Researcher: The target is a thioesterase domain-containing protein from Hydrocarboniphaga effusa: MQPHPIGTTLSVEALDAIIATSPFNVWLGQQVQSIGDDGIVVRVRWREEFVGAAATGHAHGGIFAALVNSCGCYAVAAKLGRTVPTVDLRCDFHRPGKPGDLLVAAHVVKLGRTLANVDVMIRDERGQHLASGRAVYLTQP

The starting nanobody, numbered sequentially, is: QVQLVESGGGLVQVGGSLRLSCVVSGSYSSVSWIGWYRQAPGKRREMVADILSESWIKYAGSVKGRFTISRDNAKKTSYLQMNNVKPEDTGVYYCRLDFFEEYWGQGTQVTVSS

This is the structural model for those sequences.
């Protein structure tokens, strides 16, 4: 597998191919919508398995934390051409996740030789903030 | 410090065109939401258009087909192209930038006259 050239951001198709190698992230249903200079936008289709509380039908908070981790990682991968292990993440929950697609925006705040810092915002289709987080990834090969 | 400055407002005749610009200074991300909102006298502020990316653009029904939102991330600028304007389009137009925190400009007046 040839290395991704330095200074070239992956295409959506190339990033989708990297996502496809992860059964968990395929299960999450992540669809890369766009790749910008310093981040990515991912759409996530609702699944009944996301429900955490049967009485409300609201998403389990763990789904949001998983998306902070995954989409943060893929924002880094879009620049590096490879996935990177997570060092740390934090997730803040703002509103209940009701059934419906999720929009996840991951912003690479810093991409260093050793560490990358990524900020992630998760919204519903109306643009309301559902959860936010930050993640740190190890970029040293 | 993030600041948003709108420009391009003014007087325009019914059926005419106008282009609004919103320049962001300070912290900016290509994956932030940029939106245009408007407020007519005596009415609530309403969404006109939102853009996250070229694959995610949303318009109010009343402006769909007449207005076009765009963004130029290199210039940290959003544009709202207003075509075939109607008297109902009169109001103060505000730019909004949103990721973790929401920022607003001071607004630019658009007045549609016959």
């Amino acid at each position: 597998m040839q290395p991704h050239p330095i200074g070239t951001t992956l295409s959506v198709e190339a990033l989708d191919a990297i996502i496809a190698t992860s059964p968990f992230n395929v299960w999450l249903g992540q669809q890369v919508q766009s790749i910008g200079d310093d981040g990515i936008v991912v759409r996530v289709r609702w699944r009944e398995e996301f429900v955490g509380a049967a009485a409300t039908g609201h998403a389990h908070g763990g789904i949001f934390a998983a998306l902070v981790n995954s989409c943060g990682c893929y924002a880094v991968a879009a620049k590096l051409g490879r996935t990177v292990p997570t060092v740390d993440l934090r997730c803040d929950f703002h509103r209940p996740g009701k059934p419906g697609d999720l929009l996840v925006a991951a912003h690479v705040v810093k991409l260093g030789r050793t560490l990358a810092n990524v900020d992630v915002m998760i919204r519903d289709e109306r643009g309301q903030h559902l959860a936010s987080g930050r993640a740190v990834y190890l970029t040293q090969p | 410090q993030v600041q948003l400055v709108e420009s391009g407002g003014g007087l325009v005749q019914v059926g005419g065109s106008l282009r609004l610009s919103c320049v962001v200074s300070g912290s900016y991300s290509s994956v932030s939401w940029i939106g245009w909102y408007r407020q007519a006298p005596g009415k609530r502020r309403e969404m006109v258009a939102d853009i996250l990316s070229e694959s995610w653009i949303k318009y109010a029904g009343s402006v769909k087909g007449r207005f076009t939102i765009s963004r130029d991330n290199a210039k940290k600028t959003s544009y709202l192209q207003m075509n075939n304007v109607k008297p109902e389009d009169t109001g103060v137009y505000y730019c909004r930038l949103d990721f973790f925190e929401e920022y607003w400009g001071q607004g630019t007046q658009v007045t549609v006259s016959s």

Modeller: All structures here are computed rather than measured, as is every verdict on whether an edit helps binding.

Researcher: What happens with the binder edits W56R, K58Q and F99P?

Modeller: They are strongly disfavored by the calculation, which finds no reliable pose. In the starting design, CDR2's Trp56 rests on target Leu103, Lys58 only grazes the target, and CDR3's Phe99 covers target Ala105, His107 and Asp119 to Met121. Losing both aromatic rings may be costly, though the edits cannot be separated.

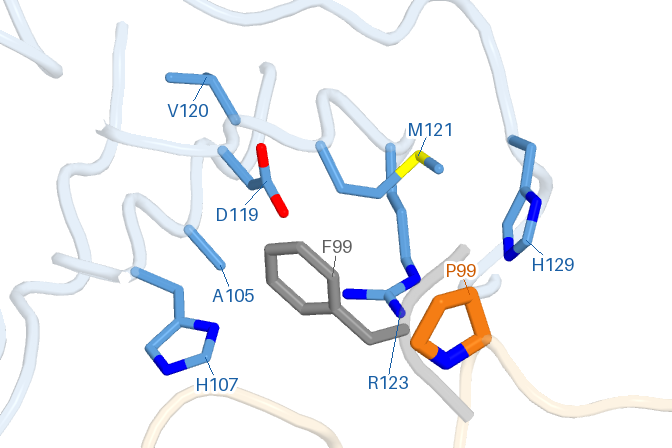
F99P on the earlier design's pose near target His107 and Met121, with the old side chain gray, the new orange and target residues blue. Only one of the repeated predictions is pictured each time, with dashes for its possible hydrogen bonds; the text follows the consensus of the predictions, so the two can differ.

Researcher: How about S53D with F100L?

Modeller: The modelled interface improves, making this the current lead. In CDR2, Ser53 hardly reached target Ser34, whereas Asp53 hydrogen-bonds to it and touches target Val41. Nearby, binder Ser55 and Trp56 gain hydrogen bonds to target Arg43 and Glu125, respectively. In CDR3, Leu100 keeps only target Asp119 from phenylalanine's broader footprint. Better CDR2 anchoring plausibly explains the gain, but neither edit is isolated.

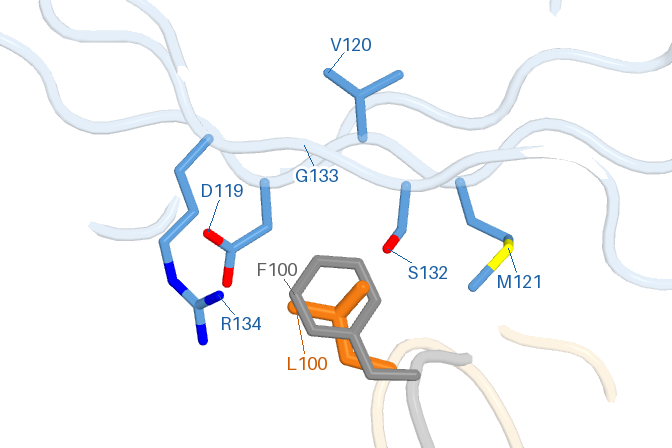
F100L beside target Asp119, Val120, Met121 and Ser132.

Researcher: What do W33Y, S55A and F99Y do?

Modeller: They come out behind in the prediction. In CDR1, Tyr33 keeps tryptophan's contacts with target Met121 and Arg123 but loses Ala105. Ala55 lacks serine's hydrogen bond to target Arg43. Tyr99 gains hydrogen bonds to the target backbone yet leaves Val120, so a hydroxyl may not repay its burial there.

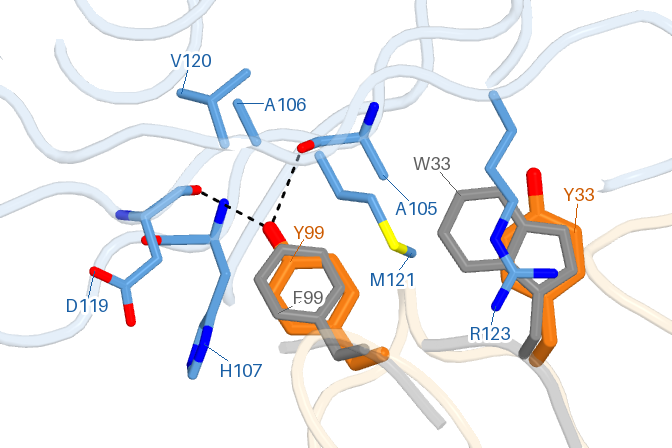
F99Y and W33Y near target Ala105, His107, Met121 and Arg123.

Researcher: And V31I with W33F?

Modeller: The modelled interface deteriorates sharply, leaving no trustworthy pose. In the current lead, CDR1's Val31 nestles against target Gly39 to Val41, Ala105 and His107, with binder Trp33 also on Ala105. Both edits preserve hydrophobic character, and the old contacts do not explain so large a drop.

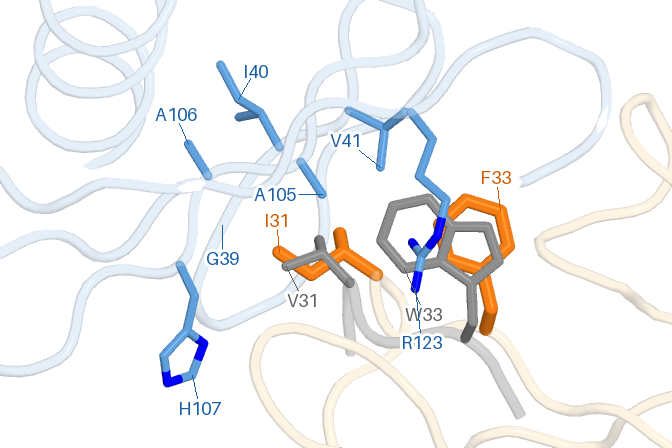
V31I and W33F near target Val41, Ala105 and Arg123.

Researcher: What if V31I is paired with E102D?

Modeller: That falls far behind in the prediction, again without a dependable pose. Binder Glu102, in CDR3, had no lasting target contact to lose. Isoleucine's extra bulk in both pairs is suggestive, but each has another edit that could matter.

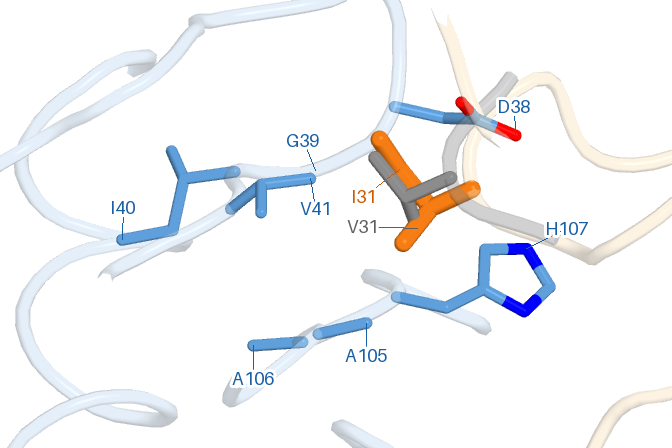
V31I beside target Gly39, Val41, Ala105 and His107.

Researcher: How do S29A and F99V fare?

Modeller: The calculation disfavors them. In CDR1, Ala29 touches target His107 as serine did. Val99, however, merely brushes target Met121, giving up the patch that phenylalanine covered, and binder Val31 loses target Ala105. Valine is probably too short, even though binder Asp50 gains a salt bridge with target Arg123.

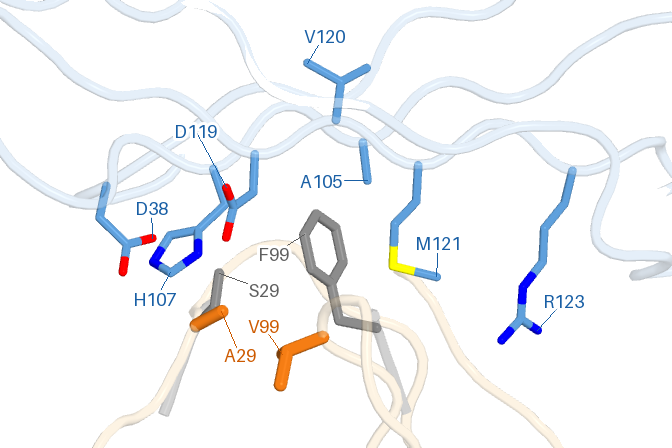
F99V and S29A near target Asp38, His107 and Met121.

Researcher: What about W33F together with E102D?

Modeller: This pair comes out behind in the prediction. Phe33 stays on target Arg123 but trades Ala105 and Met121 for Gly127, while Asp102, like glutamate, makes no steady contact. Binder Ser55 loses its bond to target Arg43. New hydrogen bonds elsewhere apparently do not compensate.

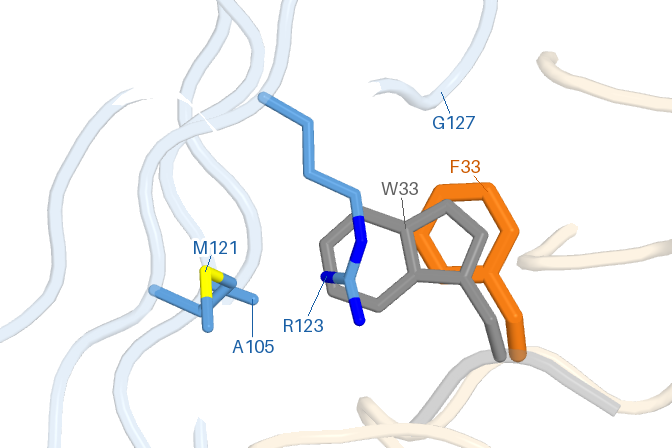
W33F among target Ala105, Met121, Arg123 and Gly127.

Researcher: What comes of L52Y and L100Q?

Modeller: They are heavily disfavored by the calculation, and no convincing pose emerges. CDR2's Leu52 lay against target Val41, and Leu100 against target Asp119. Tyrosine may crowd the first site, or polar glutamine may suit the second poorly.

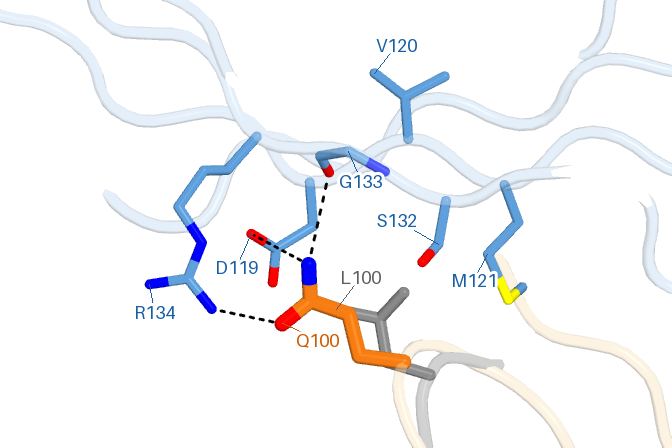
L100Q near target Asp119, Met121 and Ser132.

Researcher: And V31I, W33L and E101Y together?

Modeller: They come out ahead in the prediction and become the current lead. Ile31 keeps valine's contacts, Leu33 retains only target Arg123, and CDR3's Tyr101, like glutamate, has no steady partner. Binder Asp53 adds a hydrogen bond to target Gln33, Ser55 loses its bond to target Arg43, and binder Arg96 no longer sits close to the like-charged Arg123. Isoleucine can therefore fit, perhaps because the smaller Leu33 makes room, although no single edit can take the credit.

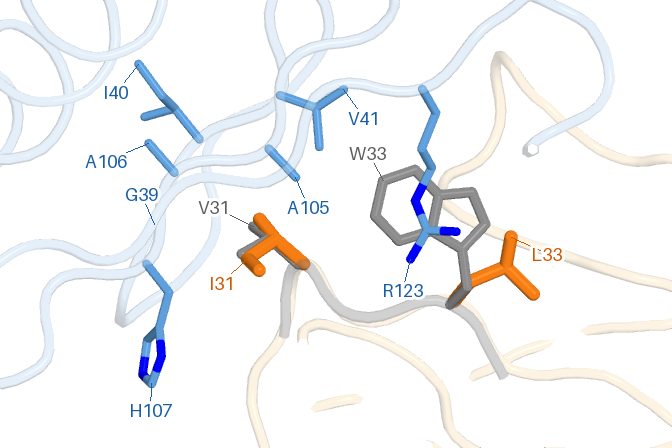
V31I and W33L near target Val41, Ala105, His107 and Arg123.

Researcher: What is the effect of Y28W, S29N and D53S?

Modeller: The modelled interface deteriorates. CDR1's Trp28 only skims target Asp38, as tyrosine did. Asn29 stays on target His107 but loses serine's hydrogen bond to Asp38, and Ser53 gives up aspartate's bonds to target Gln33 and Ser34. Those polar losses are a likely cause.

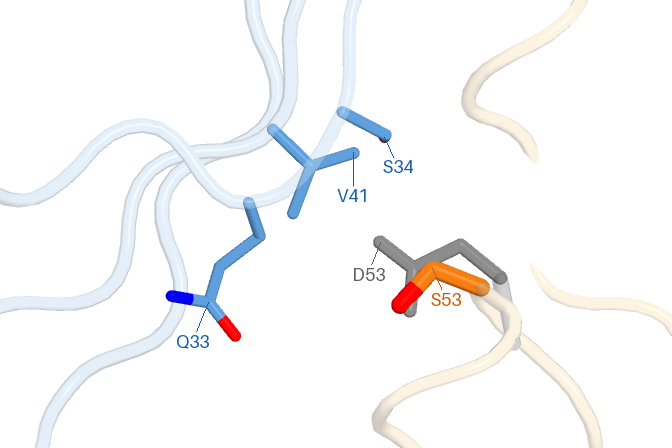
D53S beside target Gln33, Ser34 and Val41.

Researcher: Suppose neighbors trade side chains, with F99L and L100F?

Modeller: The swap lands far behind in the prediction. Leu99 retains only His107 from its old target patch, and Phe100 takes over much of the rest. Meanwhile, CDR1's Ser30 loses its hydrogen bonds to target Asp38. The ring's place in the loop seems to matter, perhaps for seating CDR1 too.

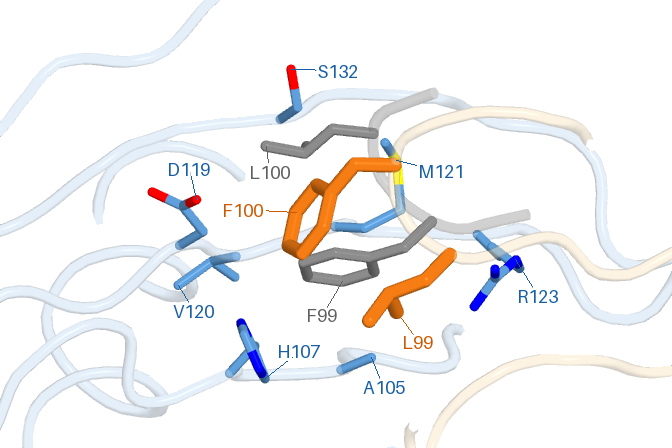
F99L and L100F near target His107, Asp119, Val120 and Met121.

Researcher: How about W56L with D98E?

Modeller: The calculation strongly disfavors them. Trp56 spanned target Leu103 and the Glu125 to Gly127 loop, hydrogen-bonding to the Glu125 backbone. Leucine, smaller and without a side-chain donor, reaches only Leu103. CDR3's Glu98 preserves aspartate's salt bridge to target Arg123 and hydrogen bond to His129. That points toward the missing tryptophan, though binder Asp53 also loses its bond to target Gln33.

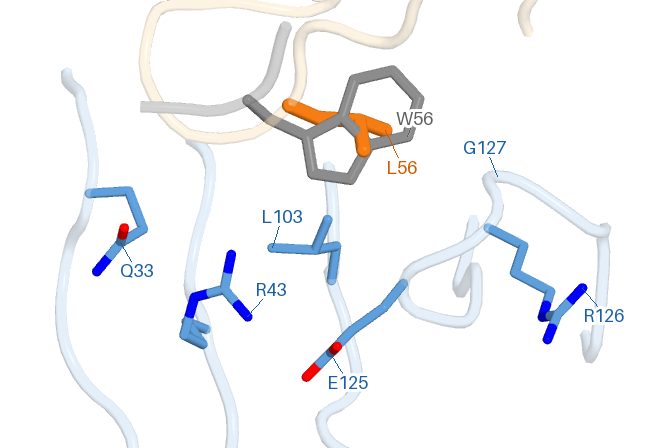
W56L near target Leu103, Glu125, Arg126 and Gly127.

Researcher: What do S30R and D98G give?

Modeller: The modelled interface deteriorates badly, with no credible pose. Ser30 bonded to target Asp38 through both backbone and side chain, a close fit that long arginine may disrupt despite its complementary charge. Gly98 has no carboxylate for target Arg123. Either could be responsible.

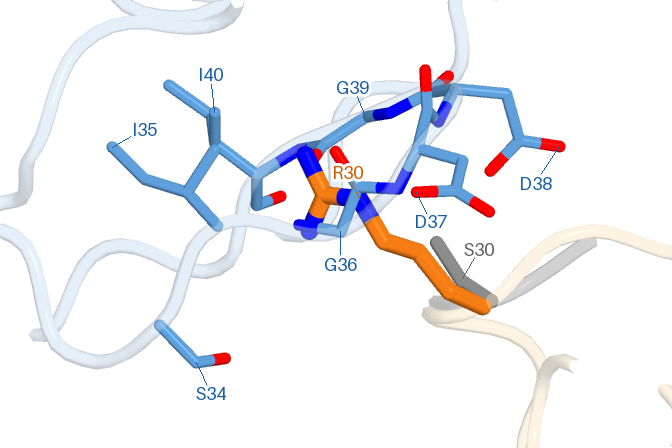
S30R on the earlier design's pose near target Asp37, Asp38 and Gly39.

Researcher: And S30Y with D53S?

Modeller: These come out far behind in the prediction. Tyr30 abandons target Asp38 for backbone hydrogen bonds at Gly36, Gly39 and Ile40. Ser53 has no stable contact, and binder Leu33 leaves target Arg123. The new bonds seem a poor exchange for the old anchors.

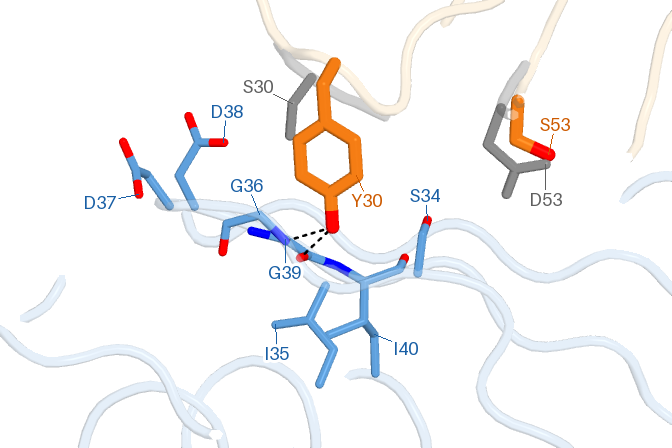
S30Y and D53S near target Ser34, Gly36, Asp38 and Ile40.

Researcher: What happens with I31F, L33F and E102D?

Modeller: They are strongly disfavored by the calculation, and the pose moves. Phe31 loses target Ile40 and Val41, Phe33 spreads from Arg123 onto target Leu103, Ala105 and Met121, and Asp102 grazes target His129. Binder Ser29 and Ser30 lose their bonds to target Asp38, suggesting that the rings displace CDR1.

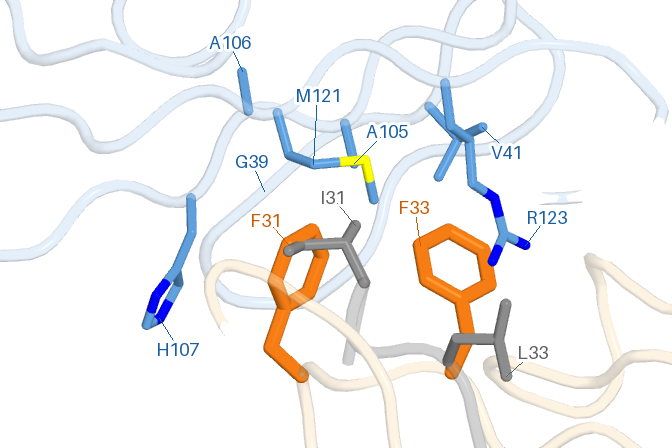
I31F and L33F near target Val41, Ala105, Met121 and Arg123.

Researcher: Which design is best overall?

Modeller: The one carrying V31I, W33L, S53D, F100L and E101Y. It comes out far ahead of the start in the prediction, with a confidently modelled interface: QVQLVESGGGLVQVGGSLRLSCVVSGSYSSISLIGWYRQAPGKRREMVADILDESWIKYAGSVKGRFTISRDNAKKTSYLQMNNVKPEDTGVYYCRLDFLYEYWGQGTQVTVSS

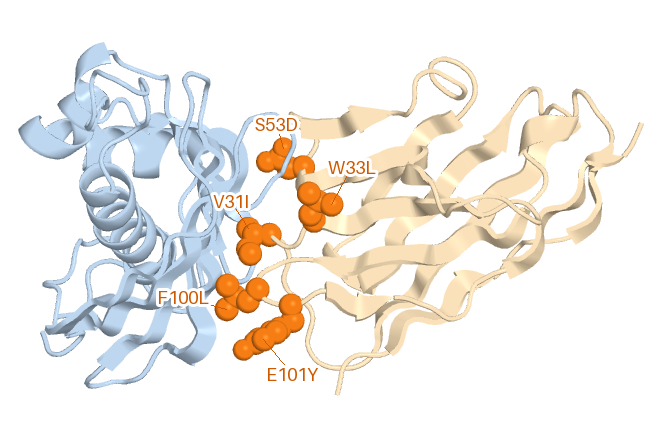
The whole final complex, with the target pale blue, the binder pale orange and side chains changed from the start as orange spheres.

Researcher: What does this target want from a binder?

Modeller: The predictions favor hydrophobic cover of its strands: a branched aliphatic residue at binder position 31 and Leu52 against target Val41, and Phe99 across target Ala105, His107 and Met121. Leucine serves at binder positions 33 and 100, while Trp56 spans target Leu103 and the Glu125 loop.

Around that core, they favor polar anchors: small Ser29 and Ser30 for target Asp38, Asp53 for target Gln33 and Ser34, and an acid at binder position 98 for target Arg123 and His129.

Since the edits came in groups, individual roles remain inferences. Still, the predictions argue against bulk at binder position 30, rings at both 31 and 33, replacing Phe99 or Trp56, and returning Asp53 to serine.